The starting design is an antibody Fv modelled against a protein adenylyltransferase from Methanosarcinaceae. Its heavy chain faces the target's acidic strand residues and nearby hydrophobic side chains, while its light chain lies along adjoining loops.

Target: MENADRHKELFEKISLFLQKEGATKVAVFGSYARGEEKPESDIDILVEFSETKGLLTLVRIERELSELLRLKVDLLTEESISPYLIDGIKREAKVIST

Starting design: VH: EVQLVESGGGLVQPKGSLKLSCAASGFTFTDYRMNWVRQAPGKGLEWVARIDKAVRGFVTYYADSVKDRFTISRDDSQSMLYLQMNNLKTEDTAMYYCVRGSISYWGQGTSVTVSS VL: DIQMTQSPASLSASVGETVTITCRASGNIHGQLAWFQQKQGKSPQLLVYNADNLADGVPSRFSGSGSGTQYSLKINSLQPEDFGSYYCQHWGSDKWTFGGGTKLEIK

All structures and binding effects described here are predicted, not measured. Numbering is sequential along each chain.

Heavy-chain R33, K53 and R56 converge on target D74, and heavy-chain V55 rests on target F29, L76 and I81. CDR-H3 meets the target's K38–D42 loop, and light-chain N50, D52 and W91 engage its R70–K72 loop. Each mutant is compared with the reference, the best design up to that point.

## Heavy-chain R56→K

R56, in CDR-H2, forms salt bridges with target E62 and D74 and packs against D74 and L76. With lysine, predicted affinity increases, and the mutant becomes the reference. K56 keeps the salt bridges but leaves L76. A slimmer cation may fit more easily here, although the contacts show no clear cause.

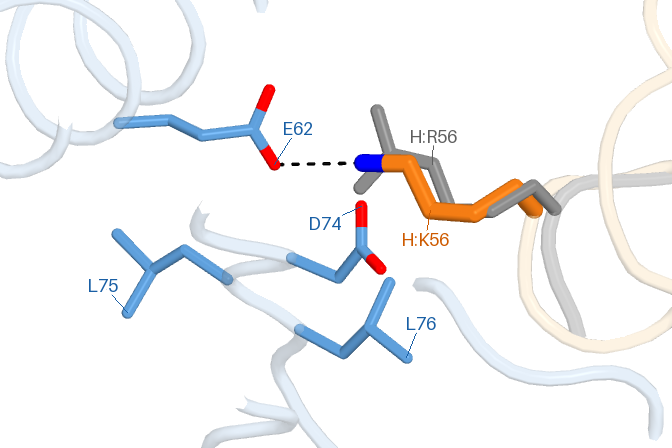
Heavy-chain R56→K beside target E62, D74, L75 and L76, with the old side chain in gray, the new in orange and target residues in blue. Throughout, dashed lines are the polar contacts of just the one model drawn; the text counts only contacts that most of the models share.

## Heavy-chain K53→L

K53, also in CDR-H2, pairs with target D42, D44 and D74. The leucine mutant ranks far lower and is discarded. No reliable pose emerges for it, which suggests that this carboxylate cluster needs a compensating positive charge.

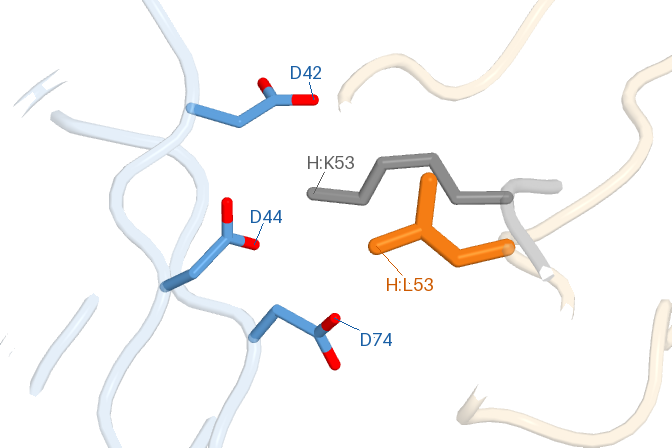
Heavy-chain K53→L with target D42, D44 and D74.

## Heavy-chain R33→H

In CDR-H1, R33 forms salt bridges with target D42 and D74 but lies against the like-charged K72. Histidine leaves predicted affinity essentially unchanged, so the reference stands. H33 hydrogen-bonds to D74 and packs on it, while heavy-chain K56 loses its D74 salt bridge and heavy-chain R50 now sits near K72. Gains and losses appear to cancel.

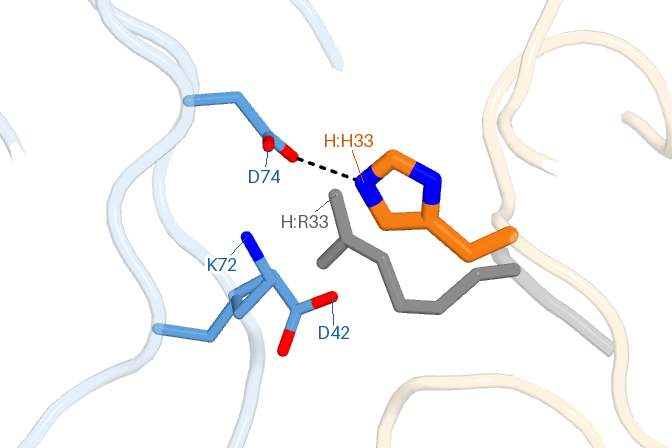
Heavy-chain R33→H with target D42, K72 and D74.

## Heavy-chain R33→H with light-chain A55→M

The same replacement of R33, between target D42, K72 and D74, is combined with a mutation of A55 in CDR-L2, which has no stable target contact. The modelled interface improves, and both mutations enter the reference. H33 again engages D74, and M55 reaches target E40. Since histidine alone was neutral, the methionine's added packing probably tips the balance.

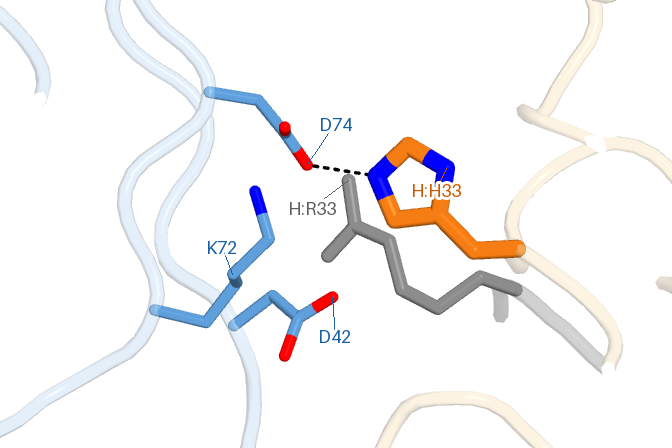
Heavy-chain R33→H with target D42, K72 and D74.

## Light-chain M55→H

M55 packs against target E40. Histidine in its place is predicted to impair binding and is not kept. It only grazes E40, so a flexible, nonpolar chain seems to reach that side chain better than a rigid ring or a short alanine.

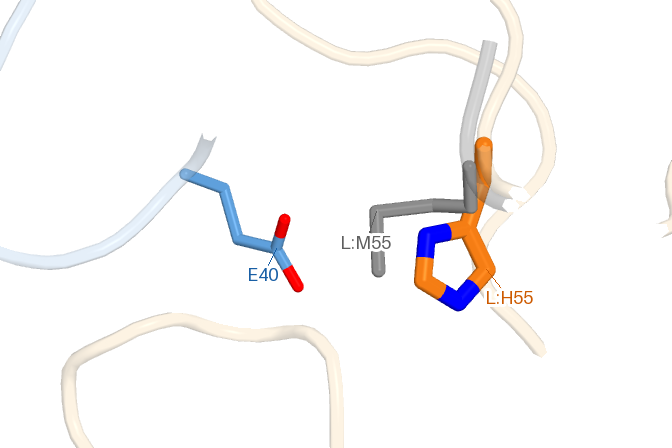
Light-chain M55→H with target E40.

## Heavy-chain S102→D with light-chain N50→K

S102, in CDR-H3, brushes target E40 and D42; N50, in CDR-L2, packs on target R70 and hydrogen-bonds to its backbone. Predicted affinity decreases, leaving the reference in place. D102 brings a negative charge close to E40, and K50 gives up part of the hydrogen bonding to R70. Either could be responsible.

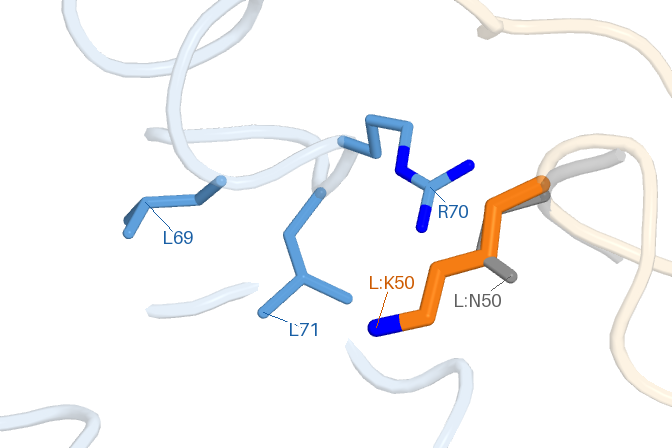
Light-chain N50→K with target L69, R70 and L71.

## Heavy-chain H33→D and Y105→Q

H33 hydrogen-bonds to target D74, whereas Y105, in CDR-H3, makes only marginal contact with target K38. This mutant ranks lower and is set aside. D33 gains a salt bridge to target K72 but sits near D42 and D74, and Q105 finds no lasting partner. Repulsion from the aspartates is a plausible cause, though the mutations are not separated.

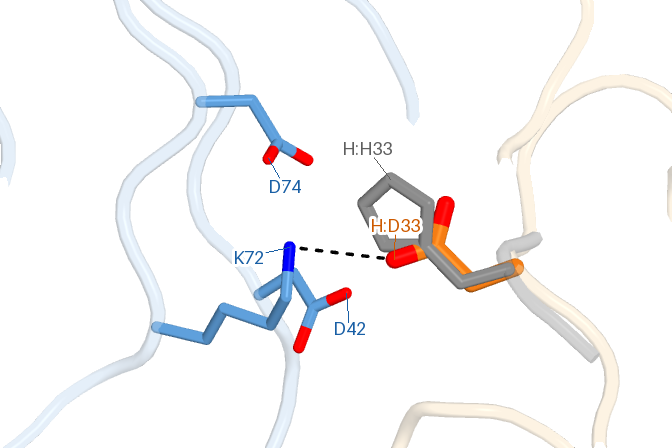
Heavy-chain H33→D with target D42, K72 and D74.

## Heavy-chain S102→N

S102, lightly touching target E40 and D42, is now replaced alone. The modelled interface deteriorates, and serine stays. N102 hydrogen-bonds to D42, but heavy-chain H33 shifts from target D74 to K72. The new bond apparently costs a more useful interaction.

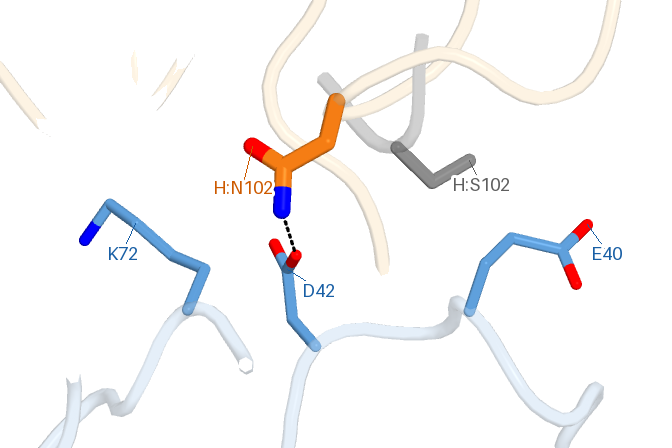
Heavy-chain S102→N with target E40, D42 and K72.

## Light-chain H30→N and W91→R

H30, in CDR-L1, rests on target E67, and W91, in CDR-L3, covers target R70, L71 and K72. Predicted affinity decreases sharply, and neither mutation is retained. R91 forms a salt bridge with target D42 in place of that broad packing, while N30 and light-chain Q32 largely let go of E67. Losing the indole surface probably matters, but its share is uncertain.

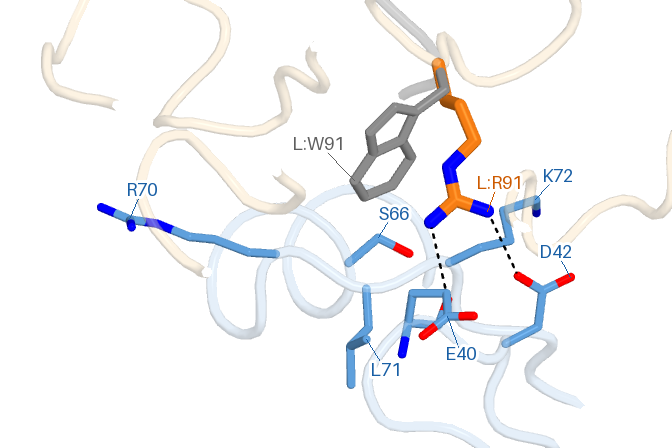
Light-chain W91→R with target E40, D42, S66, R70, L71 and K72.

## Heavy-chain Y105→H with light-chain Y49→F

Y105 skims target K38, and the framework residue Y49 packs on target P39 and E40. The mutant ranks about level with the reference, which is kept. H105 makes no persistent contact, and F49 still packs on E40, though not on P39. Neither tyrosine hydroxyl seems essential.

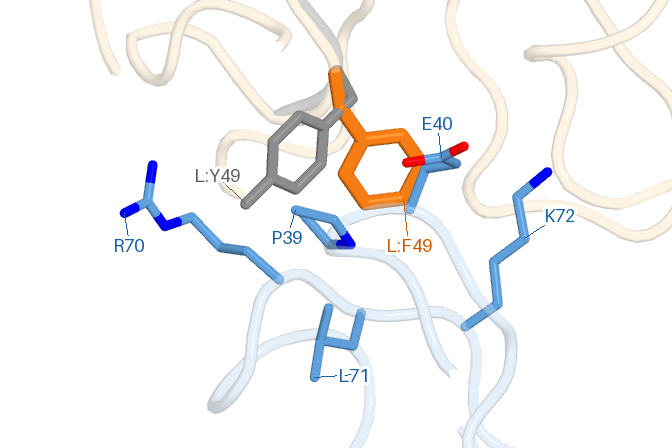
Light-chain Y49→F with target P39, E40, R70, L71 and K72.

## Heavy-chain H33→R with light-chain N50→W

H33 engages target D74, and N50 holds target R70 through packing and hydrogen bonds. Together, the replacements are predicted to impair binding severely and are dropped. R33 recovers its salt bridges to target D42 and D74, along with its proximity to K72. W50 keeps the R70 contacts and adds L71, but light-chain Q32 loses its bond to the backbone of target S66. The bulky ring may disturb its neighbours, although the contacts hardly explain so large a loss.

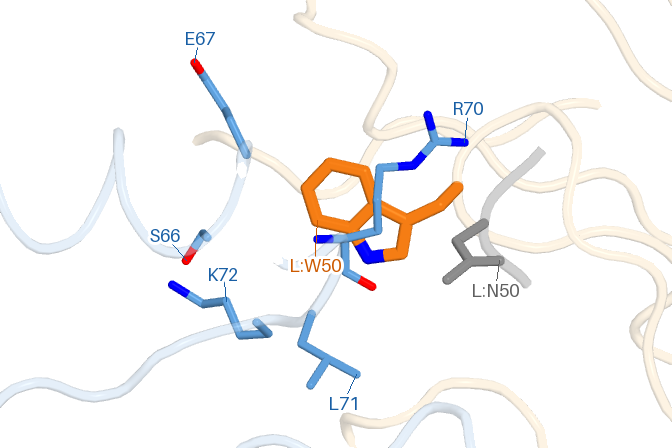
Light-chain N50→W with target S66, E67, R70, L71 and K72.

## Heavy-chain D31→N and A54→G

D31, in CDR-H1, forms a salt bridge with target R34; A54, in CDR-H2, just reaches target L85. The modelled interface deteriorates markedly, so both original residues remain. N31 scarcely meets R34, and G54 has no stable contact. The lost charge pair is a likely cause, and glycine may also loosen the loop.

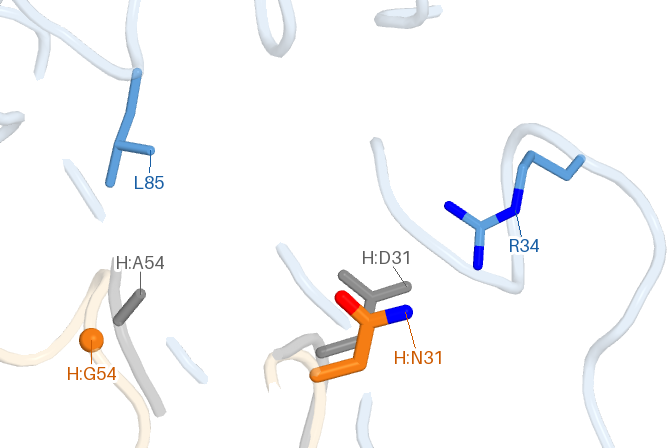
Heavy-chain D31→N and A54→G with target R34 and L85.

## Heavy-chain H33→R

H33, packed against and hydrogen-bonded to target D74, reverts to arginine with no other mutation. The mutant ranks lower, and histidine is retained. R33 pairs with target D42 and D74 but presses against K72, while heavy-chain K56 leaves L76 and light-chain Q32 loses a bond to S66. The two residues were about equal before light-chain M55 was present, so histidine's advantage appears to depend on context. The steeper loss when light-chain W50 accompanied this reversion also implicates the tryptophan.

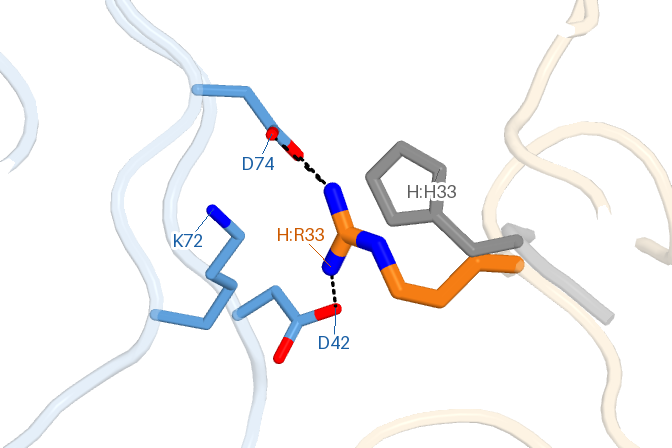
Heavy-chain H33→R with target D42, K72 and D74.

## Heavy-chain R50→Y and S102→G

R50, in CDR-H2, lies near the like-charged target K72, and S102 borders target E40 and D42. Predicted affinity decreases greatly, and the reference is unchanged. Y50 packs on K72 and hydrogen-bonds to it, and G102 remains peripheral. However, heavy-chain H33 leaves target D74, and heavy-chain K53 stops packing on it. As with S102→N, a weakened hold on D74 may outweigh new contacts, though the effect cannot be assigned to either mutation.

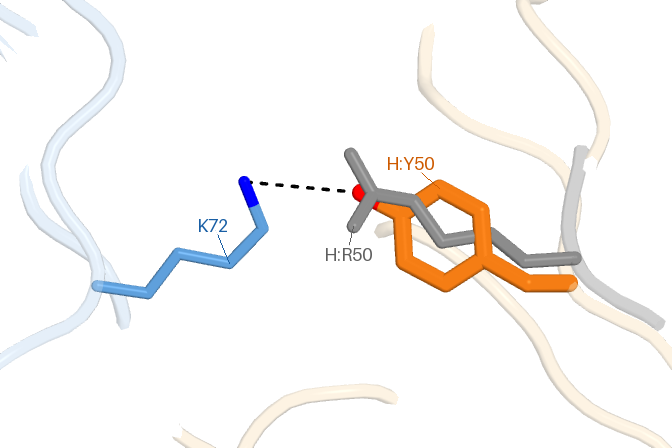
Heavy-chain R50→Y with target K72.

## Heavy-chain G101→N and I103→K

In CDR-H3, G101 makes slight contact with target D42, and I103 has no regular partner. The pair is predicted to improve binding and is adopted. N101 hydrogen-bonds to D42, and heavy-chain H33 adds packing on target K72 while keeping D74. Reaching D42 without sacrificing D74 may explain the gain. K103 makes no steady contact, but an indirect contribution cannot be excluded.

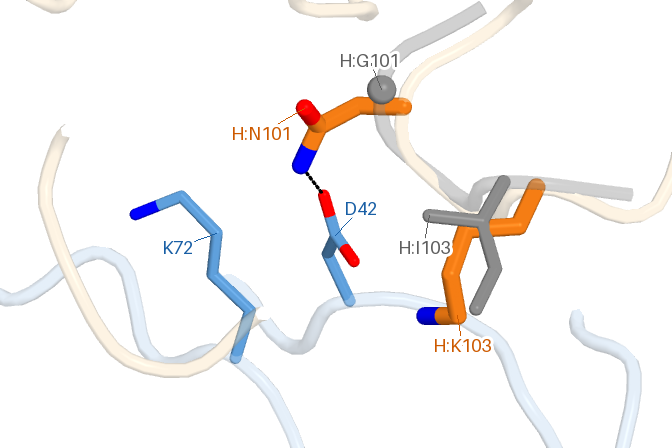
Heavy-chain G101→N and I103→K with target D42 and K72.

## The resulting design

The best design overall carries heavy-chain R33→H, R56→K, G101→N and I103→K, with light-chain A55→M. It ranks far higher than the starting design, and its interface is predicted with confidence.

Final design: VH: EVQLVESGGGLVQPKGSLKLSCAASGFTFTDYHMNWVRQAPGKGLEWVARIDKAVKGFVTYYADSVKDRFTISRDDSQSMLYLQMNNLKTEDTAMYYCVRNSKSYWGQGTSVTVSS VL: DIQMTQSPASLSASVGETVTITCRASGNIHGQLAWFQQKQGKSPQLLVYNADNLMDGVPSRFSGSGSGTQYSLKINSLQPEDFGSYYCQHWGSDKWTFGGGTKLEIK

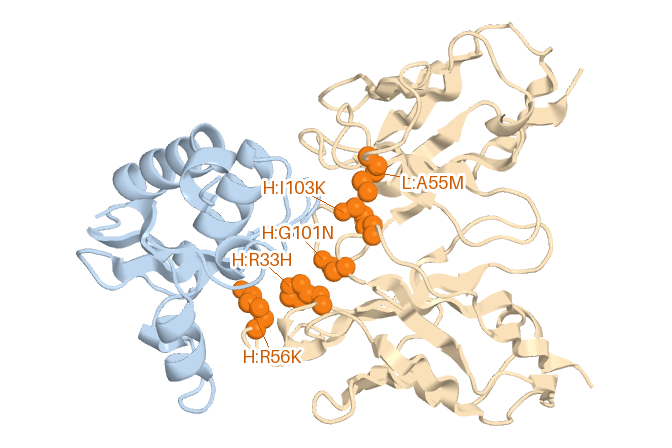
The final complex, with the target in pale blue, the binder in pale orange and side chains that differ from the start as orange spheres.

The predictions favor a binder anchored on the target's acidic strand residues. Heavy-chain position 53 needs a cation for target D44 and D74, and lysine at 56 suits target E62. Histidine at heavy-chain 33 fits the mixed charges of target K72 and D74. Around this core, the favored heavy chain has an acid at 31 for target R34, a neutral hydrogen-bond donor at 101 for D42, and serine at 102. Heavy-chain V55, never varied, covers target F29, L76, I81 and I89.

On the light chain, the models favor a broad aromatic at 91 over the target's R70–K72 loop, a compact polar residue at 50 for R70, and methionine at 55 against E40. Light-chain D52, also unvaried, pairs with R70. The changes to avoid are those that remove charge pairs at heavy-chain 31 or 53, place acids near target E40, D42 or D74, add bulk at light-chain 50, or gain a contact by drawing heavy-chain H33 away from D74.